# Nanobody substitutions against a RelE/ParE family toxin

The target is a type II toxin-antitoxin system RelE/ParE family toxin from Bradyrhizobium.

Target sequence: MGQARAVKVRYTKRALAQIDQVLTYIEARSPQGAGHMRDRIVALIELLETYPHAGRTTTRAYVRRLLVNPHPYLIDYRVTETEIVIMRFRHAARRPPRAR

Starting nanobody, numbered sequentially along the chain: EVQLVESGGGLVQPGGSLRLSCAASGRTSSIKVMAWYRQAPGKGRELVAGIDSGGRTNYADSVKGRFTISRDNAKNTLYLQMNSLRPEDTAVYYCAALNYNVLNLGRHADDVIDYWGQGTLVTVSS

Folding the sequences together gives this model.
Amino acid sequence: MGQARAVKVRYTKRALAQIDQVLTYIEARSPQGAGHMRDRIVALIELLETYPHAGRTTTRAYVRRLLVNPHPYLIDYRVTETEIVIMRFRHAARRPPRAR
Amino acid sequence: EVQLVESGGGLVQPGGSLRLSCAASGRTSSIKVMAWYRQAPGKGRELVAGIDSGGRTNYADSVKGRFTISRDNAKNTLYLQMNSLRPEDTAVYYCAALNYNVLNLGRHADDVIDYWGQGTLVTVSS
Repeated sequence: MGQARAVKVRYTKRALAQIDQVLTYIEARSPQGAGHMRDRIVALIELLETYPHAGRTTTRAYVRRLLVNPHPYLIDYRVTETEIVIMRFRHAARRPPRAR
Repeated sequence: EVQLVESGGGLVQPGGSLRLSCAASGRTSSIKVMAWYRQAPGKGRELVAGIDSGGRTNYADSVKGRFTISRDNAKNTLYLQMNSLRPEDTAVYYCAALNYNVLNLGRHADDVIDYWGQGTLVTVSS
């Protein structure tokens, strides 16, 4: 029975372009590194199929965020009734640690 | 702008082999990933195998060790060698092409494929 398939994963064109741009950049410098990054992205998407709410909430309505460990990239995605929509893939913005 | 034409499907007994071909024509320079998908009656379309412009491949778990994807860049032709065929491999097989190098992501994202072929039927029956 295939009726337990939870949600369909979909990508926006923006997300695909961002993933392609990053992987192309990495591959020009390290084909092995690009392969590793691709594998991490796939693993995180599979995690989202099982745990659609695994990502942290953001200030934007219905948008959640996952960190692509150990590298400082983020996946922004939206969960709907029938699908997970990968919205963006981008370098994490980092704040300086609080003074202290 | 890109046309994909499959061939090589047919009727084969369990344990047999087939080789599928997909000729790509048109503005093929934009293609970064080519793949085979399949759709069995009453089922969703699923990724079988993919190959990127650098030759990196991936396979669905159900076909690993039995199927081999390859690409002849000079002929703009994609191949799928299917060995040790099983009745559950019965499906319409589609050639697909994508303008973004996001290999493995097509497993879950058939609606982002930029170009589809018309499909070729493979029937594995005893």

Every structure and every verdict on binding here comes from computation, and none has been measured.

## Step 1: N101→R/D111→K

Problem: What happens when two positions in the binder's CDR3 loop take a positive charge?

Solution: With N101→R/D111→K, predicted affinity falls. Neither the starting nanobody nor the variant can be placed reliably on the target, so there are no contacts to explain the drop. The starting design remains the parent sequence, on which the next substitution is made.

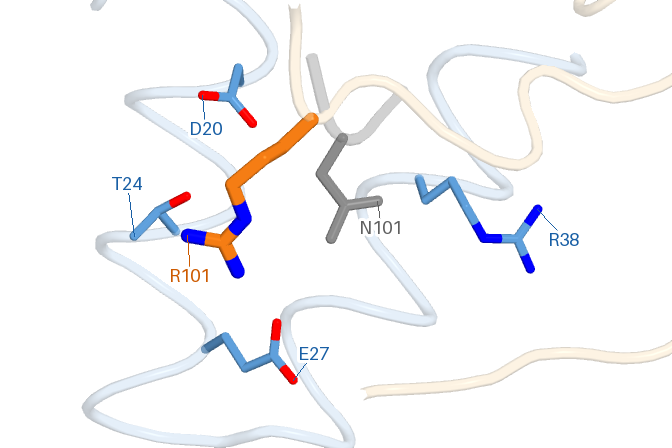
N101→R is shown with target D20, T24, E27 and R38, the old side chain in gray, the new one in orange and target residues in blue. Here and below, any dashes link polar atoms that lie close in one sampled model; a bond that most other predictions lack is treated as absent in the text.

## Step 2: N104→F

Problem: How does the binder fare when a small polar asparagine in CDR3 becomes phenylalanine?

Solution: N104→F is predicted to bind far better. The binder now has a well-defined placement, with F104 lying against target I19, L23, R38, I41 and V42. This helical patch is mostly aliphatic, and even arginine offers a nonpolar stretch of side chain. The ring probably anchors the loop by burying a surface that an amide suits poorly. This variant becomes the parent sequence.

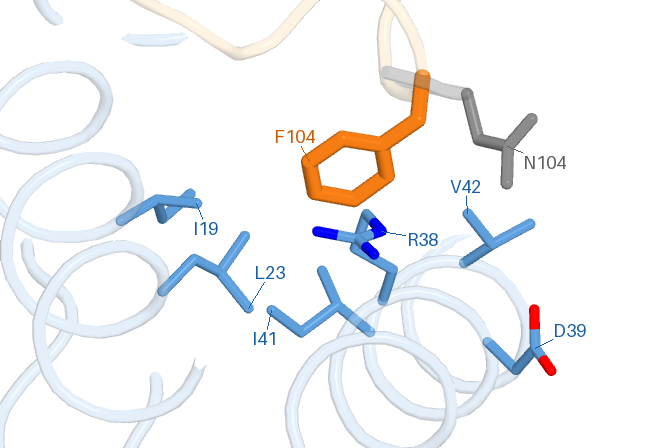
N104→F is shown with target I19, L23, R38, I41 and V42.

## Step 3: N101→Y/H108→Q

Problem: What follows from placing tyrosine and glutamine on either side of binder F104, a few residues away?

Solution: The predicted effect of N101→Y/H108→Q is strongly negative. In the parent sequence, binder N101 makes a backbone hydrogen bond to target D20, and binder H108 only grazes target E49. The variant has no dependable placement. A bulky tyrosine might disturb the loop near D20, but the two substitutions cannot be judged separately, and neither is kept.

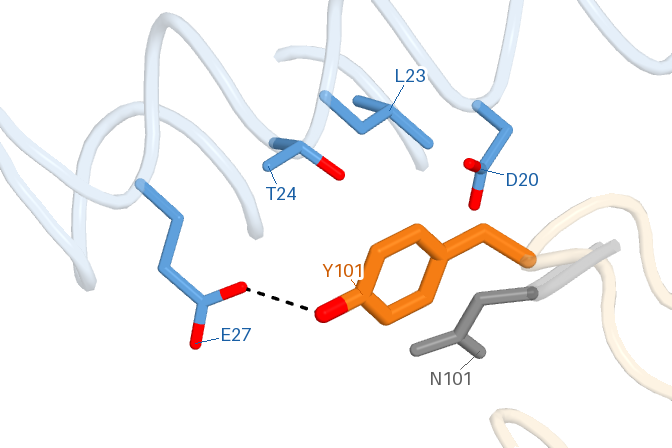
N101→Y is shown with target D20, L23, T24 and E27.

## Step 4: F104→D

Problem: What does an acidic side chain do at binder position 104?

Solution: Predicted affinity falls sharply with F104→D. The phenyl ring covers target I19, L23, R38, I41 and V42, whereas aspartate finds no lasting partner, not even R38. The binder shifts, and its V112 moves from target Y11 to K13. A short, charged side chain is presumably too costly to bury in this largely nonpolar patch. F104 stays.

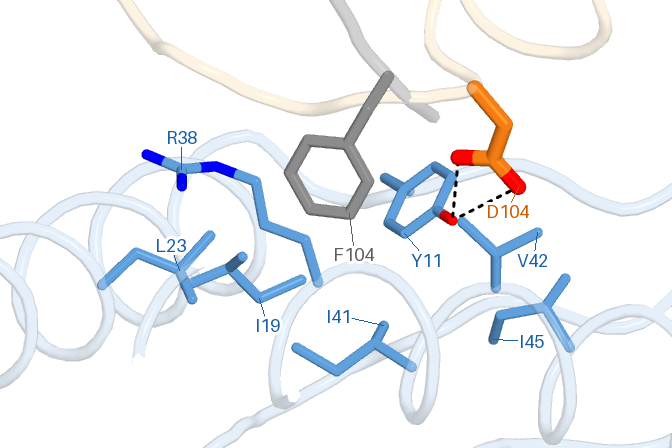
F104→D is shown with target Y11, I19, L23, R38, I41, V42 and I45.

## Step 5: L105→F

Problem: The next CDR3 residue is leucine. How does an aromatic ring compare?

Solution: L105→F is predicted to be very harmful. Leucine rests on target Y11 and I19, while phenylalanine keeps Y11 and exchanges I19 for L16. That modest change does not readily explain so large a loss, though the site may fit a branched side chain better than a flat ring. The parent sequence keeps L105.

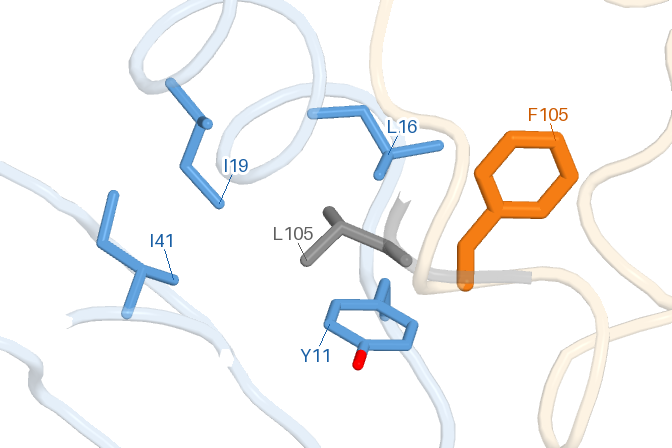
L105→F is shown with target Y11, L16, I19 and I41.

## Step 6: Y100→L/F104→L

Problem: What happens when two aromatic CDR3 residues both become leucine?

Solution: Y100→L/F104→L is predicted to bind much worse. Binder L100 meets target L16, A17 and D20, as tyrosine does, but L104 loses hold of the patch that phenylalanine covers. The binder moves, breaking the salt bridges from its K32 to target D20 and from its R107 to target E46, and its V112 leaves target Y11. The contacts point toward position 104, although this pair alone cannot establish the cause. Both substitutions are dropped.

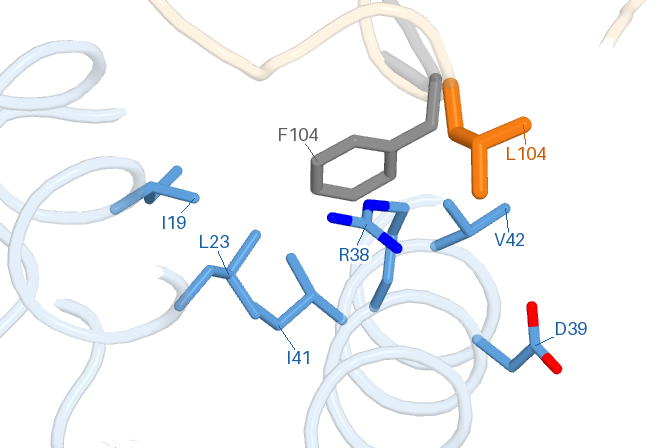
F104→L is shown with target I19, L23, R38, D39, I41 and V42.

## Step 7: R107→P

Problem: How does CDR3 respond to proline in place of arginine?

Solution: R107→P has a large negative predicted effect. Arginine forms a salt bridge with target E46; proline instead sits against target V42, with a backbone hydrogen bond to target Y11. The binder shifts and picks up contacts with target V9, K13 and A17, but its K32 and N101 lose their bonds to target D20 and its Y100 leaves target L16. Proline's restricted backbone may reshape the loop, so the lost charge need not be the cause. R107 is retained.

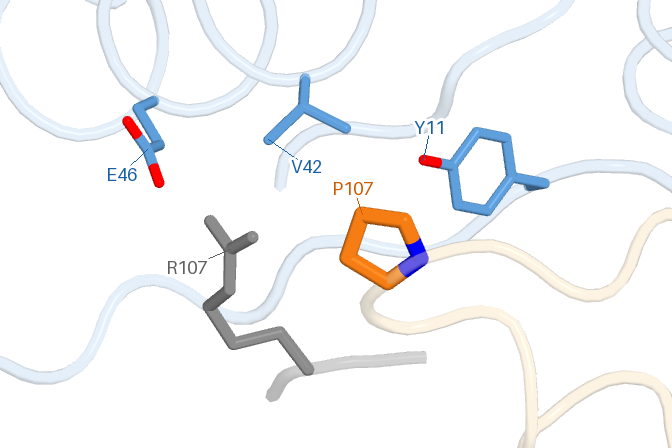
R107→P is shown with target Y11, V42 and E46.

## Step 8: N99→S/F104→S

Problem: What is the effect of serine at both of these CDR3 positions?

Solution: Predicted affinity falls steeply with N99→S/F104→S. Binder N99 has no persistent partner in the parent sequence, while F104 covers the patch around target I19 and V42. The variant cannot be placed with confidence. Losing the ring's nonpolar bulk is a plausible cause, though position 99 could also influence loop shape. The parent sequence is unchanged.

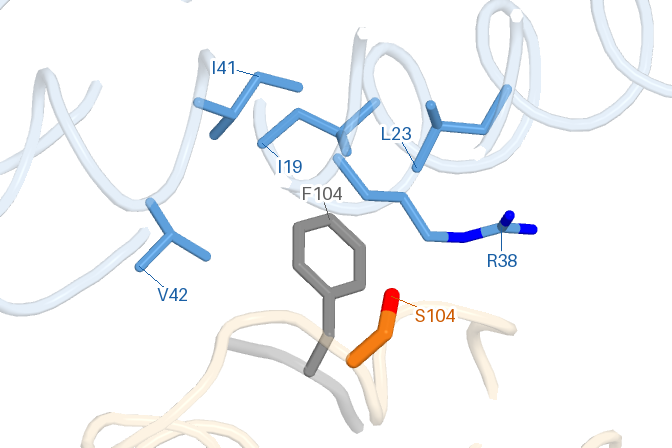
F104→S is shown with target I19, L23, R38, I41 and V42.

## Step 9: Y100→A

Problem: What happens when this CDR3 tyrosine is trimmed to a methyl group?

Solution: Y100→A is predicted to bind worse. Tyrosine spans target L16, A17 and D20 along a helix, whereas alanine reaches only L16, and binder V102 also loses target D20. Binder H108 gains packing against target I45 and binder D111 a salt bridge with target K8, but these apparently do not make up for the uncovered helix surface. Y100 stays.

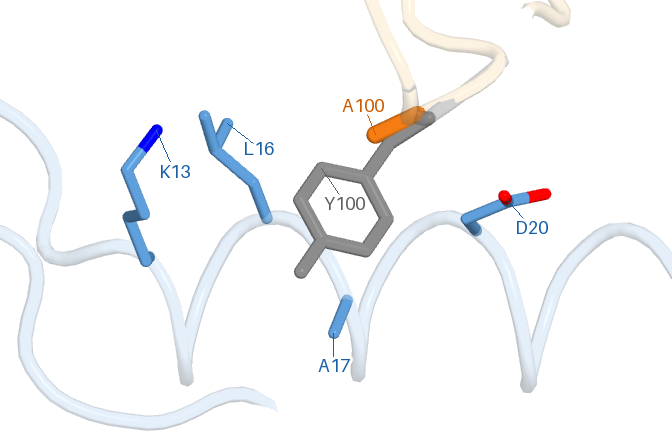
Y100→A is shown with target K13, L16, A17 and D20.

## Step 10: Y100→L/L105→W

Problem: One CDR3 side chain shrinks and another grows. What is the net result?

Solution: Y100→L/L105→W is predicted to be strongly harmful. Binder L100 preserves the contacts with target L16, A17 and D20, but W105 lies on target V42 instead of Y11 and I19. In the shifted complex, binder F104 trades target I19 and L23 for Y11 and L16, and binder K32 loses its salt bridge to target D20. Tryptophan may be too large for leucine's site, although its effect is not isolated. Neither substitution is carried forward.

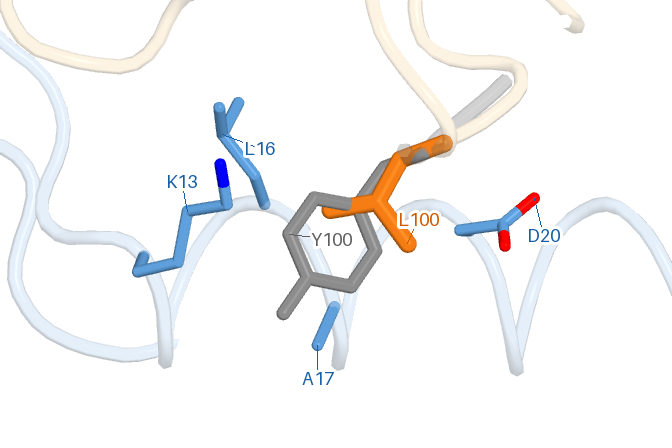
Y100→L is shown with target K13, L16, A17 and D20.

## Step 11: F104→P/R107→N

Problem: How do proline and asparagine serve at these CDR3 positions?

Solution: With F104→P/R107→N, the nanobody is predicted to bind far worse. The pair removes both the ring that covers the patch around target L23 and I41 and the charge that pairs with target E46, and no reliable complex emerges. Lost packing, lost charge and a constrained backbone could all contribute. The parent sequence stands.

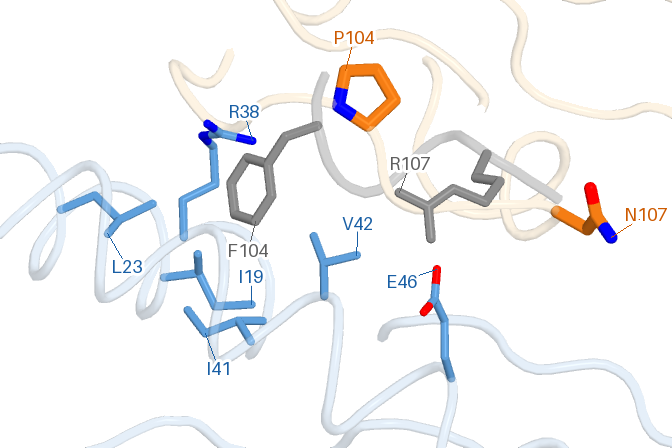
F104→P/R107→N is shown with target I19, L23, R38, I41, V42 and E46.

## Step 12: Y100→R/L105→S

Problem: What comes of making CDR3 more polar with arginine and serine?

Solution: The predicted effect of Y100→R/L105→S is heavily negative. In the parent sequence, Y100 lies over target L16, A17 and D20, and L105 over target Y11 and I19. Arginine could in principle pair with D20, but the variant has no trustworthy placement. Reduced hydrophobic packing at either site or both is a reasonable guess at the cause. The pair is discarded.

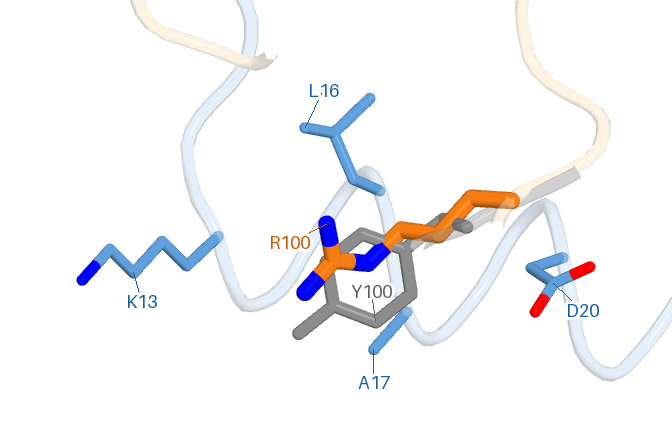
Y100→R is shown with target K13, L16, A17 and D20.

## Step 13: F104→L

Problem: How does leucine perform at binder position 104 when Y100 is left in place?

Solution: F104→L alone makes predicted affinity fall a long way. Leucine keeps no stable contact with target I19, L23, R38, I41 or V42. The binder shifts, bringing its R56 against target R38 and its H108 against target V9, while its V112 leaves target Y11. This substitution is thus sufficient for a large loss like that in step 6. The patch seems to need the ring's size and shape as well as its hydrophobicity, and F104 remains.

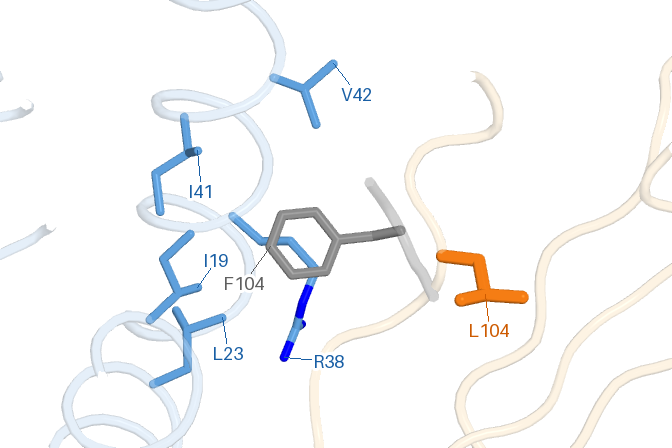
F104→L is shown with target I19, L23, R38, I41 and V42.

## Step 14: A109→S/D111→N

Problem: Further along CDR3, what happens when alanine gains a hydroxyl and aspartate becomes an amide?

Solution: Predicted affinity rises with A109→S/D111→N. Binder A109 has no consistent contact, and D111 merely brushes target V9. Now S109 hydrogen-bonds to the backbone of target V9 and rests on Y11, while N111 lies against target R10 and hydrogen-bonds to the backbone of Y11. Target E46 also exchanges its salt bridge with binder R107 for a hydrogen bond with binder H108.

Hydroxyl and amide side chains can both donate and accept hydrogen bonds, which probably suits the exposed backbone of this target strand. Neither substitution can be credited alone, and both join F104 in the parent sequence.

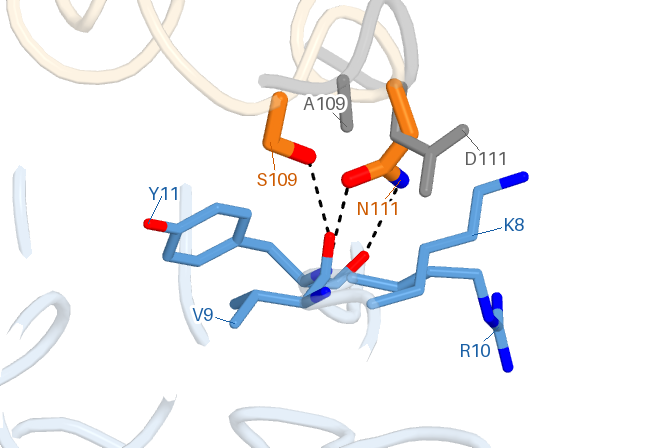
A109→S/D111→N is shown with target K8, V9, R10 and Y11.

## Step 15: Y100→E/N111→W

Problem: How does the binder fare with an acid at position 100 and tryptophan at 111?

Solution: Y100→E/N111→W is predicted to bind much worse, and its position on the target is uncertain. Glutamate would put a negative charge where tyrosine meets target L16, A17 and the acidic D20. Tryptophan replaces the compact amide that fits against target R10 and the Y11 backbone. Either could be responsible, and neither is kept.

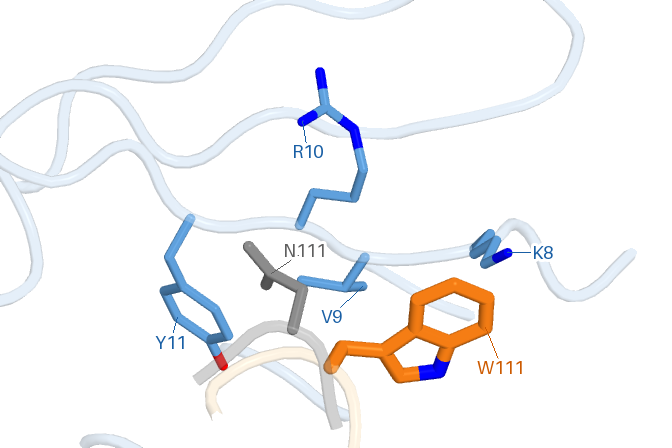
N111→W is shown with target K8, V9, R10 and Y11, the variant overlaid on the earlier design's pose.

## Step 16: L105→G

Problem: What happens with no side chain at binder position 105?

Solution: L105→G is predicted to be severely harmful. Leucine contacts target Y11 in the current parent sequence, and glycine holds on to nothing. As the binder shifts, its F104 loses target L23 and R38, and its CDR2 residue R56 leaves target E27 for R38 and D39. Leucine may brace the neighboring ring, a support that flexible glycine cannot give. L105 is retained.

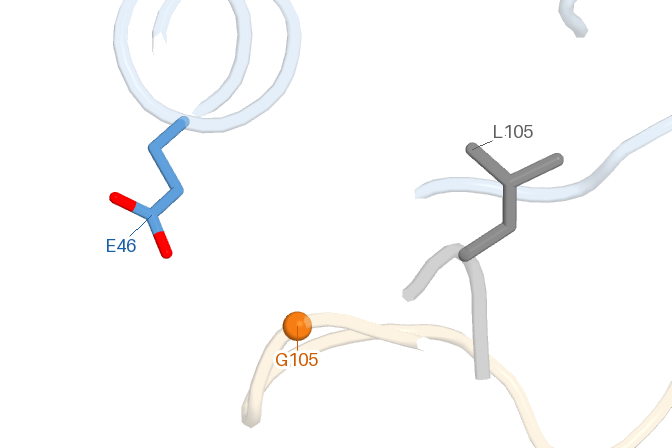
L105→G is shown with target E46, the old binder overlaid on the new pose.

## Step 17: L105→Y

Problem: How does tyrosine do at the same position?

Solution: Predicted affinity falls greatly with L105→Y. Tyrosine settles against target V42 instead of Y11. Binder H108 loses its hydrogen bond to target E46, although binder S109 gains a backbone-to-backbone bond with target V9 and binder R56 meets target R38. Since both larger and smaller replacements fare poorly, leucine's particular size and branching probably matter. It stays in the parent sequence.

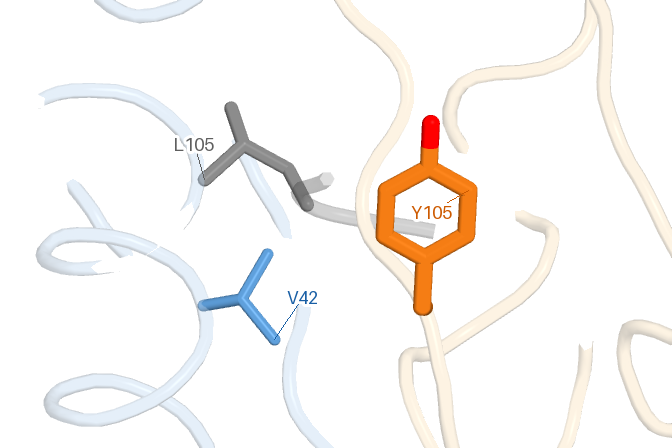
L105→Y is shown with target V42, the old binder overlaid on the new pose.

## Step 18: Y100→F

Problem: What is the effect of removing only the hydroxyl from binder Y100?

Solution: Y100→F is predicted to be harmless, leaving affinity about the same. Phenylalanine covers target L16, A17 and D20 just as tyrosine does. Together with the loss on changing to alanine, this suggests that the ring does the useful packing and the hydroxyl adds little. With no clear gain, the parent sequence keeps Y100.

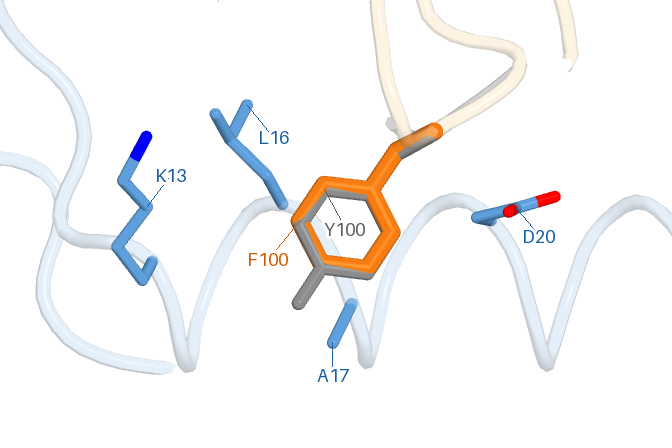
Y100→F is shown with target K13, L16, A17 and D20.

## Step 19: V102→Y

Problem: What happens when a CDR3 valine grows into tyrosine?

Solution: The predicted effect of V102→Y is strongly negative. Valine nestles among target L16, I19 and D20, whereas tyrosine only skims D20. Binder K32 and N101 lose their bonds to that aspartate, and binder Y100 loses target L16. The larger side chain probably cannot fit and pushes this stretch of loop off the helix. V102 is kept.

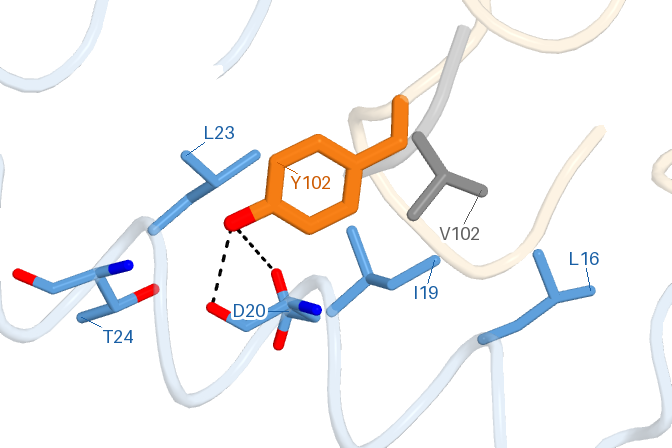
V102→Y is shown with target L16, I19, D20, L23 and T24.

## The resulting design: N104→F/A109→S/D111→N

The best design carries N104→F/A109→S/D111→N. It is predicted to bind far better than the starting nanobody, through a confidently modelled interface.

Final sequence: EVQLVESGGGLVQPGGSLRLSCAASGRTSSIKVMAWYRQAPGKGRELVAGIDSGGRTNYADSVKGRFTISRDNAKNTLYLQMNSLRPEDTAVYYCAALNYNVLFLGRHSDNVIDYWGQGTLVTVSS

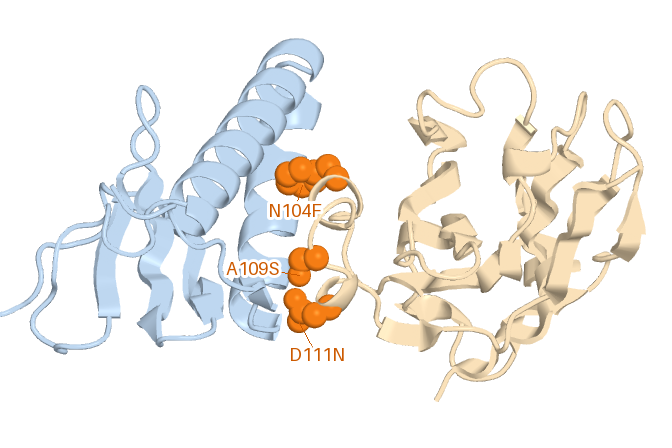
The whole final complex is shown with the target in pale blue, the binder in pale orange and the side chains that differ from the start as orange spheres.

## What this target wants from a binder

Above all, the predictions favor phenylalanine at binder position 104, against target I19, L23, R38, I41 and V42. Around it they favor a compact valine at 102 against the target helix, leucine at 105 against target Y11, and either tyrosine or phenylalanine at 100 over target L16, A17 and D20.

Along the target strand from V9 to Y11, they favor small, neutral hydrogen-bonding side chains, with binder S109 and N111 supported as a pair. The modelled interface also has binder V112 against target Y11 and L16, and hydrogen bonds from binder N101 and H108 to target D20 and E46, respectively. Salt bridges join binder K32, R56 and D114 to target D20, E27 and K13 in that order, though R56 also lies near the like charge of target R38. None of these supporting binder residues is tested alone.

The predictions argue against leucine or small polar residues at binder position 104, aromatic residues or glycine at 105, tyrosine at 102, alanine at 100 and proline at 107. They favor matching each side chain to the size and shape of its site over simply adding hydrophobic bulk.